# Single-residue replacements in a nanobody against a DUF3253 protein

The surface covered by the binder is largely helical and is formed by two separate stretches of a DUF3253 domain-containing protein from an unclassified Salinisphaera. Alanine, proline and valine side chains lie there among arginines and aspartates. The binder is a 125-residue nanobody, and both chains are numbered sequentially, without an antibody numbering scheme. All structures and binding effects described here are computational predictions, not measurements.

Target sequence: MSRLEDADPIIAAIRRLTGSRGPDRTCCPSEVARRVAADDWRSAMSAVRAAAVTLACRGEIDICRGGLTLDPEAPLRGPIRLRRRGC

Starting nanobody: QVQLVESGGGSVQAGGSLRLSCAASGQISPSMVFGWFRQAPGKEREGVAALMRTIGFTYYADSVKGRFTVSLDNAKNTVYLQMNSLKPEDTALYYCAATKIVRGGASRPESYDYWGQGTQVTVSA

This is the structural model for those sequences.
């Protein structure tokens, strides 16, 4: 898994953006998608959401909506935000 | 609609260096992922290095870490692979690859849409 994660630019992008924002600020998945796919960012959204779930299940980030942390193993409906997990 | 042309291959003795170039032309995206792959006879094509400029992403296979460096000259749309401390095991046909969106690992050939024809690197003991 760590080698696969090292080779995954979408995971790398999520880590960098949430890391730069810190645990008190969020980003939306479309910000990640725009960095990895530019004009084709909508086509990257499902991959970004899947990568976010992977990272959240591992405790690296939180997936949030309206100030609430969502369960990454439950179906994620509607808009979400990503945030570095605070220690 | 992206064309890739590799150059810089050749023969060197073990311990030597080579620099490969990959000139990219056509509809280049700022978010392009560029990859270097290699294939030795009788083996599967393997990812060697990858780069995405927009997020500062690089990847290196364990077998080449510390010896190979991937870089991009954005003004020339040219990707380089600097190969130092070459070993006979590095002998292979080296390919440049590119894609606008990587939906898997950057080390996987299936993640790339565009490929060059390859340049041969031969390293003598």
């Amino acid at each position: 898994m760590s080698r696969l994660e090292d080779a995954d630019p979408i995971i790398a992008a999520i880590r960098r953006l949430t890391g730069s924002r810190g645990p008190d600020r969020t980003c939306c998945p479309s910000e990640v998608a725009r960095r990895v796919a530019a004009d084709d960012w909508r086509s990257a959204m499902s991959a970004v959401r899947a990568a976010a779930v992977t990272l959240a299940c591992r405790g690296e980030i939180d997936i949030c909506r309206g100030g609430l942390t969502l369960d990454p193993e439950a179906p994620l409906r509607g808009p979400i935000r990503l945030r570095r997990r605070g220690c | 609609q992206v064309q890739l042309v590799e150059s810089g291959g050749g023969s060197v003795q073990a311990g030597g260096s080579l620099r490969l170039s990959c000139a990219a032309s056509g509809q280049i995206s700022p978010s392009m992922v560029f990859g270097w792959f290699r294939q030795a006879p009788g083996k599967e094509r393997e990812g060697v290095a990858a780069l995405m400029r927009t997020i500062g992403f690089t990847y290196y296979a364990d077998s080449v870490k510390g010896r190979f460096t991937v870089s991009l000259d954005n003004a020339k749309n040219t990707v380089y692979l600097q190969m130092n401390s070459l070993k006979p095991e590095d002998t292979a046909l080296y390919y440049c690859a590119a894609t606008k969106i990587v939906r898997g690992g950057a080390s996987r050939p299936e993640s790339y849409d565009y490929w060059g024809q390859g340049t041969q690197v031969t390293v003598s003991a």

Each step makes one replacement in the reference, the best design up to that point.

## 1. Phenylalanine 57 to leucine

Relative to the reference, changing phenylalanine 57 to leucine is predicted to make the nanobody a much poorer binder. The CDR2 ring rests against target Ala7, Asp8, Pro9 and Ala12, whereas the variant cannot be placed reliably on the target. Leucine is also hydrophobic, but probably lacks the broad, flat face needed to cover this patch. Phe57 stays.

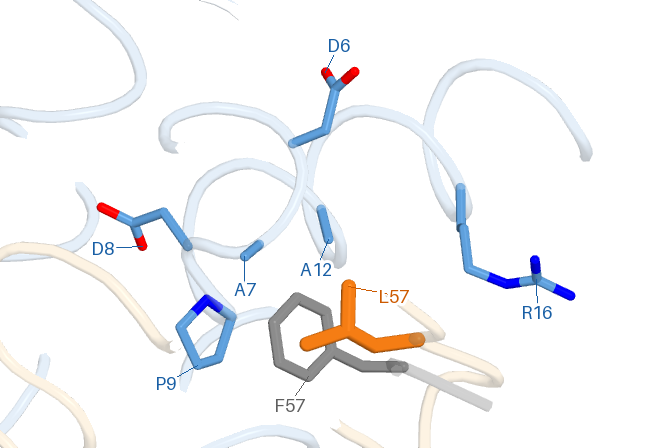
Phenylalanine 57 to leucine near target Ala7, Asp8, Pro9 and Ala12, with the old side chain gray, the new one orange and target residues blue. These views use one predicted model apiece and draw its polar contacts as dashes; the description keeps to bonds found in a majority of the models.

## 2. Methionine 52 to glutamine

Replacing methionine 52 with glutamine strengthens the predicted interaction. In CDR2, Met52 simply leans on target Val36, while Gln52 hydrogen-bonds to that residue's backbone. Binder Ile55 also gains contact with Val36, although binder Ser31 and Ile101 lose theirs with target Val36 and Asp40, respectively. The likely benefit is a polar tip on a side chain of similar reach. This variant becomes the reference.

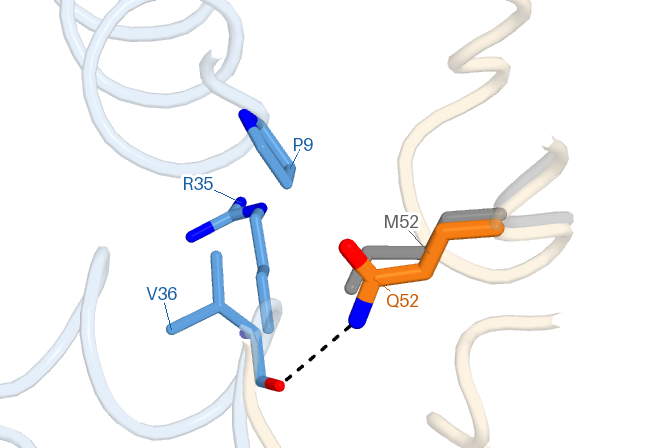
Methionine 52 to glutamine, with target Pro9, Arg35 and Val36.

## 3. Threonine 54 to histidine

Introducing the replacement of threonine 54 by histidine sharply decreases computed affinity. Thr54, in CDR2, hydrogen-bonds to the backbone of target Arg35, and the variant has no dependable binding geometry. A bulky imidazole presumably cannot make that bond from the same short distance. Thr54 is retained.

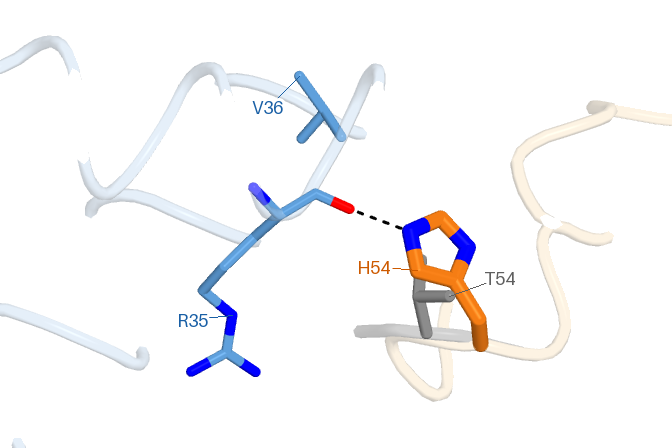
Threonine 54 to histidine, beside target Arg35 and Val36.

## 4. Alanine 106 to valine

Predicted affinity is roughly maintained on changing alanine 106 to valine. Both residues at this CDR3 position form a backbone-to-backbone hydrogen bond with target Ala7 and touch Pro9. Valine adds some packing against Ala7 to no evident advantage, suggesting that the main chain does much of the work. The reference keeps alanine.

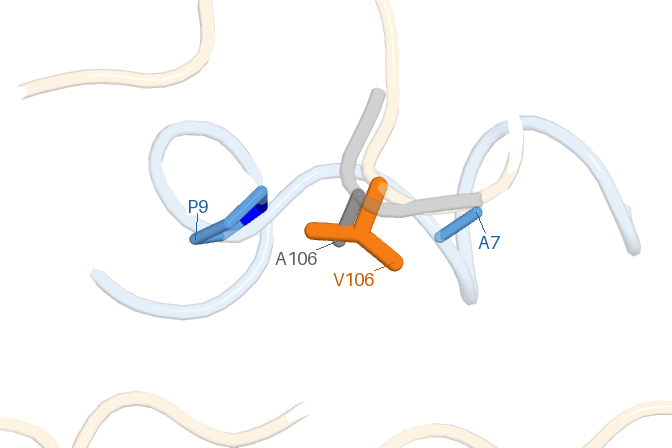
Alanine 106 to valine, with target Ala7 and Pro9.

## 5. Serine 31 to aspartate

For the serine 31 to aspartate variant, the modelled strength of binding shrinks greatly. Ser31 of CDR1 lies against target Ala37, and with aspartate the placement of the nanobody becomes uncertain. A carboxylate may be costly to shield from water beside an alanine, and could be repelled by target Asp39 and Asp40 just along the chain. The replacement is dropped.

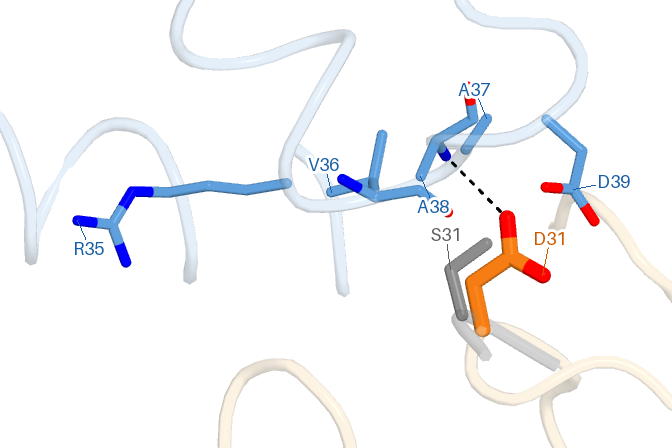
Serine 31 to aspartate, alongside the target segment from Arg35 to Asp39.

## 6. Tyrosine 59 to arginine

Changing tyrosine 59 to arginine gives a binder predicted to be about equivalent to the reference. Either side chain at this CDR2 position contacts target Ala7, and the variant also brings binder Ser107 against target Leu4. The hydrocarbon stem of arginine may substitute adequately for the ring. Tyr59 remains.

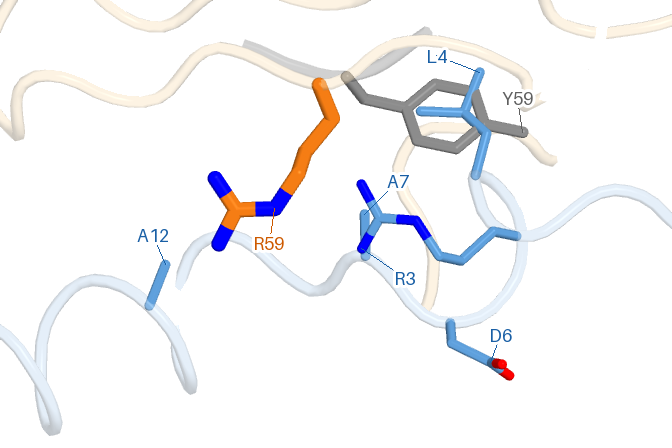
Tyrosine 59 to arginine, with target Arg3, Leu4, Asp6 and Ala7.

## 7. Isoleucine 55 to methionine

Replacing isoleucine 55 with methionine greatly weakens the computed interaction. Ile55 of CDR2 sits among target Pro9, Ala13, Arg35 and Val36, bridging the two stretches, and its backbone hydrogen-bonds to Arg16. No trustworthy complex emerges for methionine, whose longer, unbranched chain may fit this space poorly. The reference is unchanged.

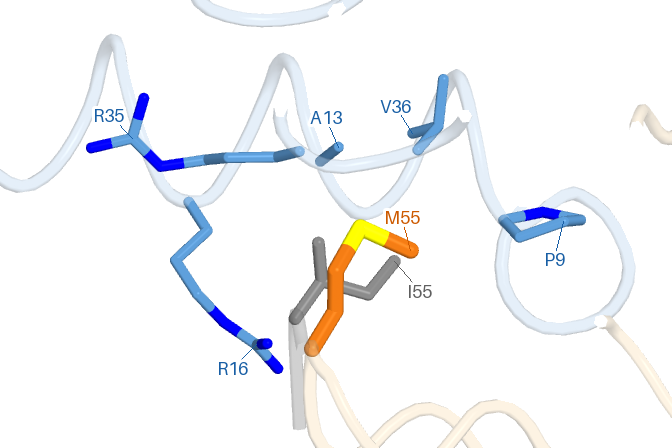
Isoleucine 55 to methionine, among target Pro9, Ala13, Arg16, Arg35 and Val36.

## 8. Isoleucine 55 to proline

The change from isoleucine 55 to proline markedly lowers expected affinity. Again, no reliable arrangement succeeds the packing and hydrogen bonding of Ile55. Proline is compact, but its ring restricts the backbone and could distort the loop that meets target Arg16. It is not carried forward.

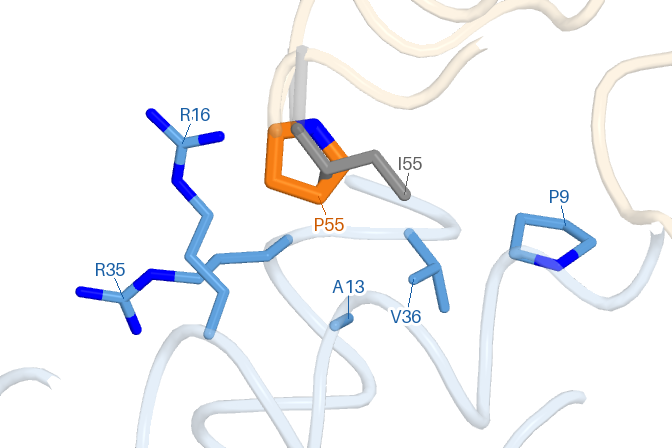
Isoleucine 55 to proline, with target Pro9, Ala13, Arg16, Arg35 and Val36.

## 9. Glycine 56 to glutamate

Computed affinity holds about level after changing glycine 56 to glutamate. In the current reference this CDR2 residue only grazes target Arg16, and glutamate does likewise, forming no salt bridge despite its opposite charge. Elsewhere, binder Arg103 comes into contact with target Ala47. The position appears to have room for a side chain, but Gly56 is kept.

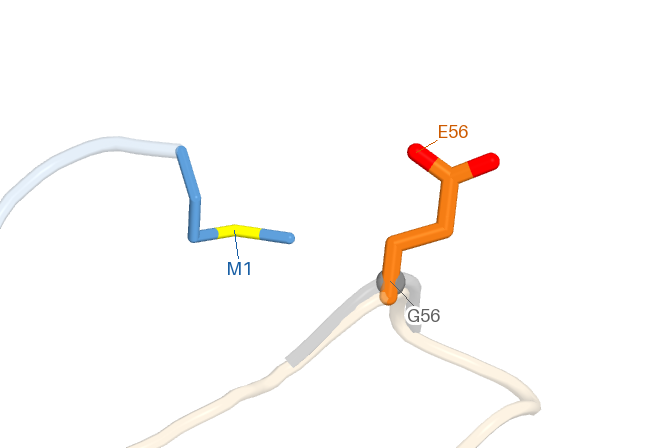
Glycine 56 to glutamate, with target Met1.

## 10. Glutamine 52 to alanine

For the glutamine 52 to alanine variant, predicted binding strength falls steeply. A methyl group cannot reproduce the hydrogen bond from Gln52 to the backbone of target Val36, and the complex is no longer well defined. Methionine holds a pose without that bond, so lost bulk probably matters too. Gln52 stays.

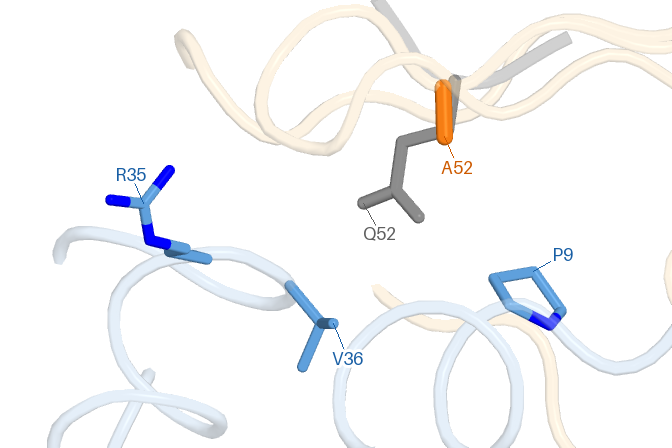
Glutamine 52 to alanine, near target Pro9, Arg35 and Val36.

## 11. Glutamine 52 to asparagine

Changing glutamine 52 to asparagine yields a far poorer binder than the reference in the prediction. The amide survives, one methylene closer to the main chain, yet the variant finds no convincing placement. Taken together, the residues tried here suggest that reaching target Val36 comes first, with hydrogen bonding an added benefit. Glutamine is again retained.

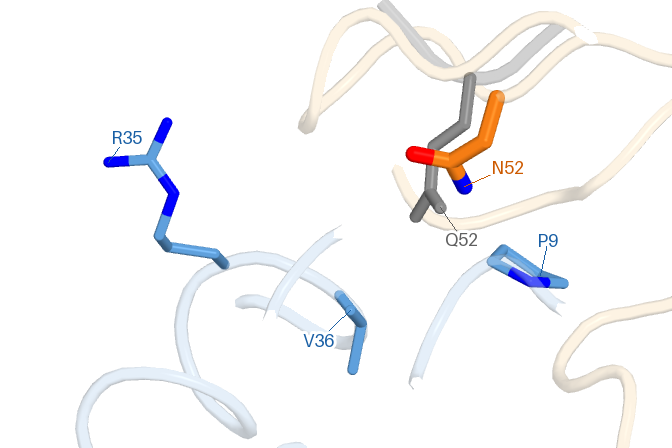
Glutamine 52 to asparagine, with target Pro9, Arg35 and Val36.

## 12. Isoleucine 55 to valine

Replacing isoleucine 55 with valine strengthens the modelled interaction. Val55 keeps the contacts with target Ala13, Arg35 and Val36 and the backbone hydrogen bond to Arg16, while exchanging Pro9 for Ala12. Unlike methionine and proline, valine shares the β-branched shape of isoleucine, and being smaller it may settle more easily against the helices. The variant becomes the reference.

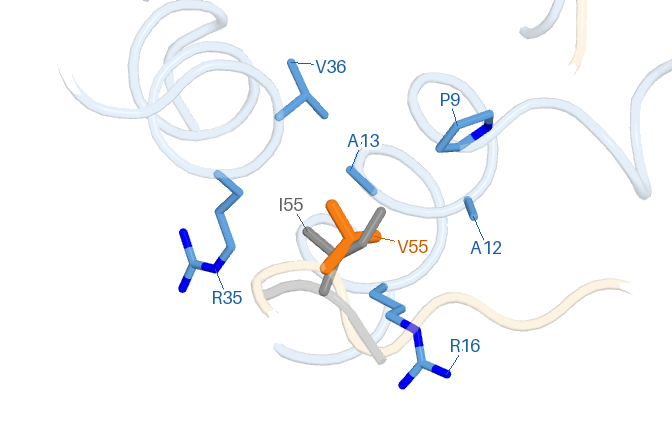
Isoleucine 55 to valine, among target Pro9, Ala12, Ala13, Arg16, Arg35 and Val36.

## 13. Phenylalanine 57 to glycine

Changing phenylalanine 57 to glycine causes a large drop in predicted affinity. The ring that covers target Ala7, Asp8, Pro9 and Ala12 is removed altogether, and the binding mode cannot be established. Together with the leucine result, this points to a need for a large, probably aromatic side chain. Phe57 remains.

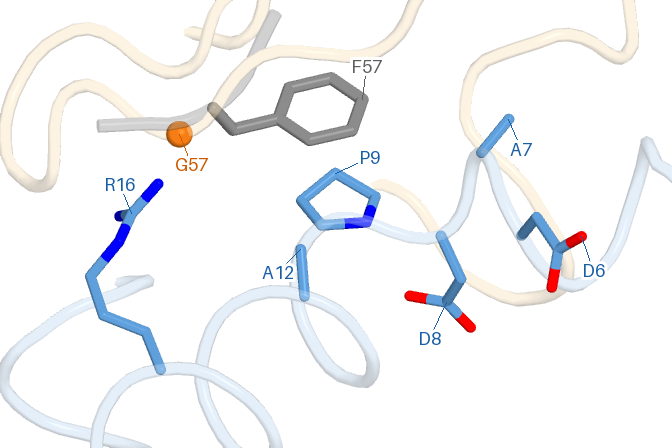
Phenylalanine 57 to glycine, beside target Ala7, Asp8, Pro9 and Ala12.

## 14. Valine 102 to phenylalanine

Expected affinity decreases severely following the replacement of valine 102 by phenylalanine. Val102 of CDR3 rests on target Pro9, which binder Phe57 and Ala106 also touch. The variant gives no credible complex, plausibly because another ring would crowd this shared space. Valine is kept.

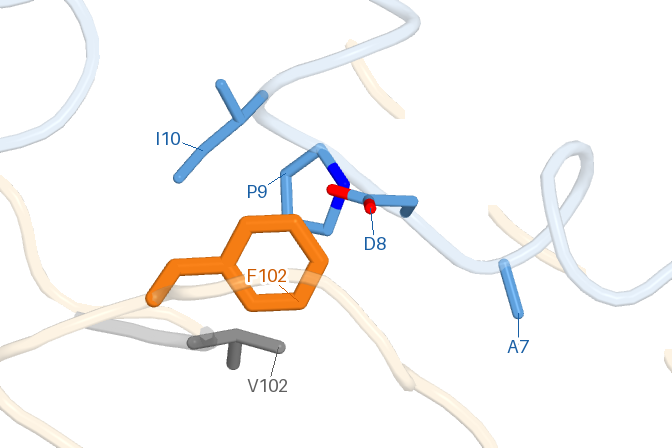
Valine 102 to phenylalanine, with the variant laid onto the earlier design's pose beside target Ala7, Asp8, Pro9 and Ile10.

## 15. Tyrosine 59 to phenylalanine

For the tyrosine 59 to phenylalanine variant, computed binding strength persists at much the same level. The ring touches target Ala7 with or without its hydroxyl. Since arginine also serves, this contact seems undemanding in its chemistry. The reference retains tyrosine.

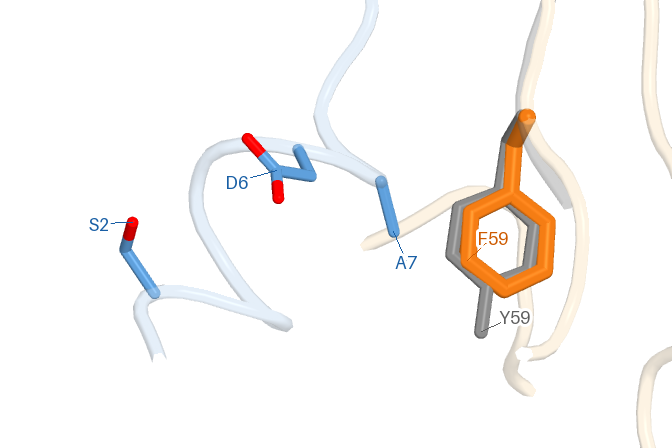
Tyrosine 59 to phenylalanine, with target Ser2, Asp6 and Ala7.

## 16. Glycine 105 to serine

Relative to the reference, changing glycine 105 to serine is predicted to make the nanobody a better binder. Both residues at this CDR3 position merely brush target Ala7. Binder Arg103 gains contact with target Ala47, but it also does so in step 9 without benefit, so the contacts do not explain the gain. Serine may steady the loop by being less flexible than glycine. The replacement is carried forward.

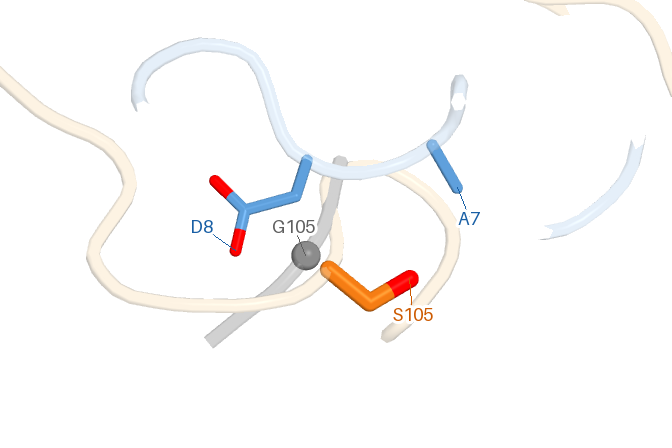
Glycine 105 to serine, near target Ala7 and Asp8.

## The resulting design

The best design overall combines methionine 52 to glutamine, isoleucine 55 to valine and glycine 105 to serine. It is predicted to bind far better than the starting nanobody, with a confidently modelled interface.

Final nanobody: QVQLVESGGGSVQAGGSLRLSCAASGQISPSMVFGWFRQAPGKEREGVAALQRTVGFTYYADSVKGRFTVSLDNAKNTVYLQMNSLKPEDTALYYCAATKIVRGSASRPESYDYWGQGTQVTVSA

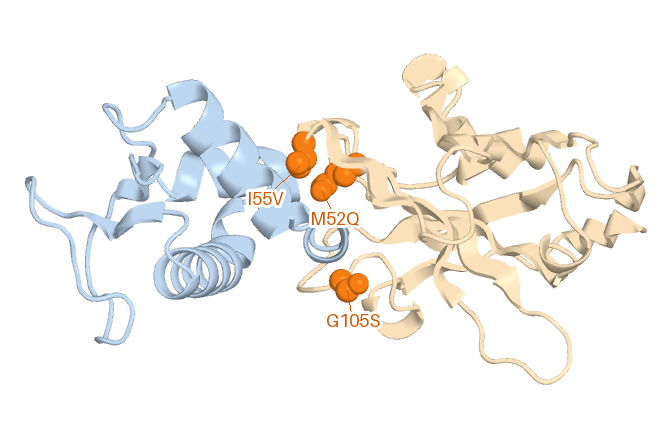
The whole final complex, with the target pale blue, the binder pale orange and the side chains that differ from the start as orange spheres.

## What the target favors

The predictions favor close-fitting nonpolar side chains combined with hydrogen bonds to the target's backbone. CDR2 carries much of the interface. It does best with the long amide of Gln52 reaching target Val36, the short hydroxyl of Thr54 at Arg35, the small, branched Val55 between the helices, and the ring of Phe57 over Ala7 to Ala12.

In CDR3, the predictions favor compact Val102 against target Pro9, serine at 105, and alanine or valine at 106, whose backbone pairs with target Ala7. Binder Ile101 touches target Ala44, and Arg103 touches Ala47 and hydrogen-bonds to the backbone of Ser43, although neither binder position is tested. In CDR1, small, neutral Ser31 suits target Ala37. Binder positions 56 and 59 accept the replacements tried, without gain.

The modelled results argue against a negative charge at binder position 31, a shorter side chain at 52, bulky rings at 54 or 102, methionine or proline at 55, and loss of the aromatic ring at 57.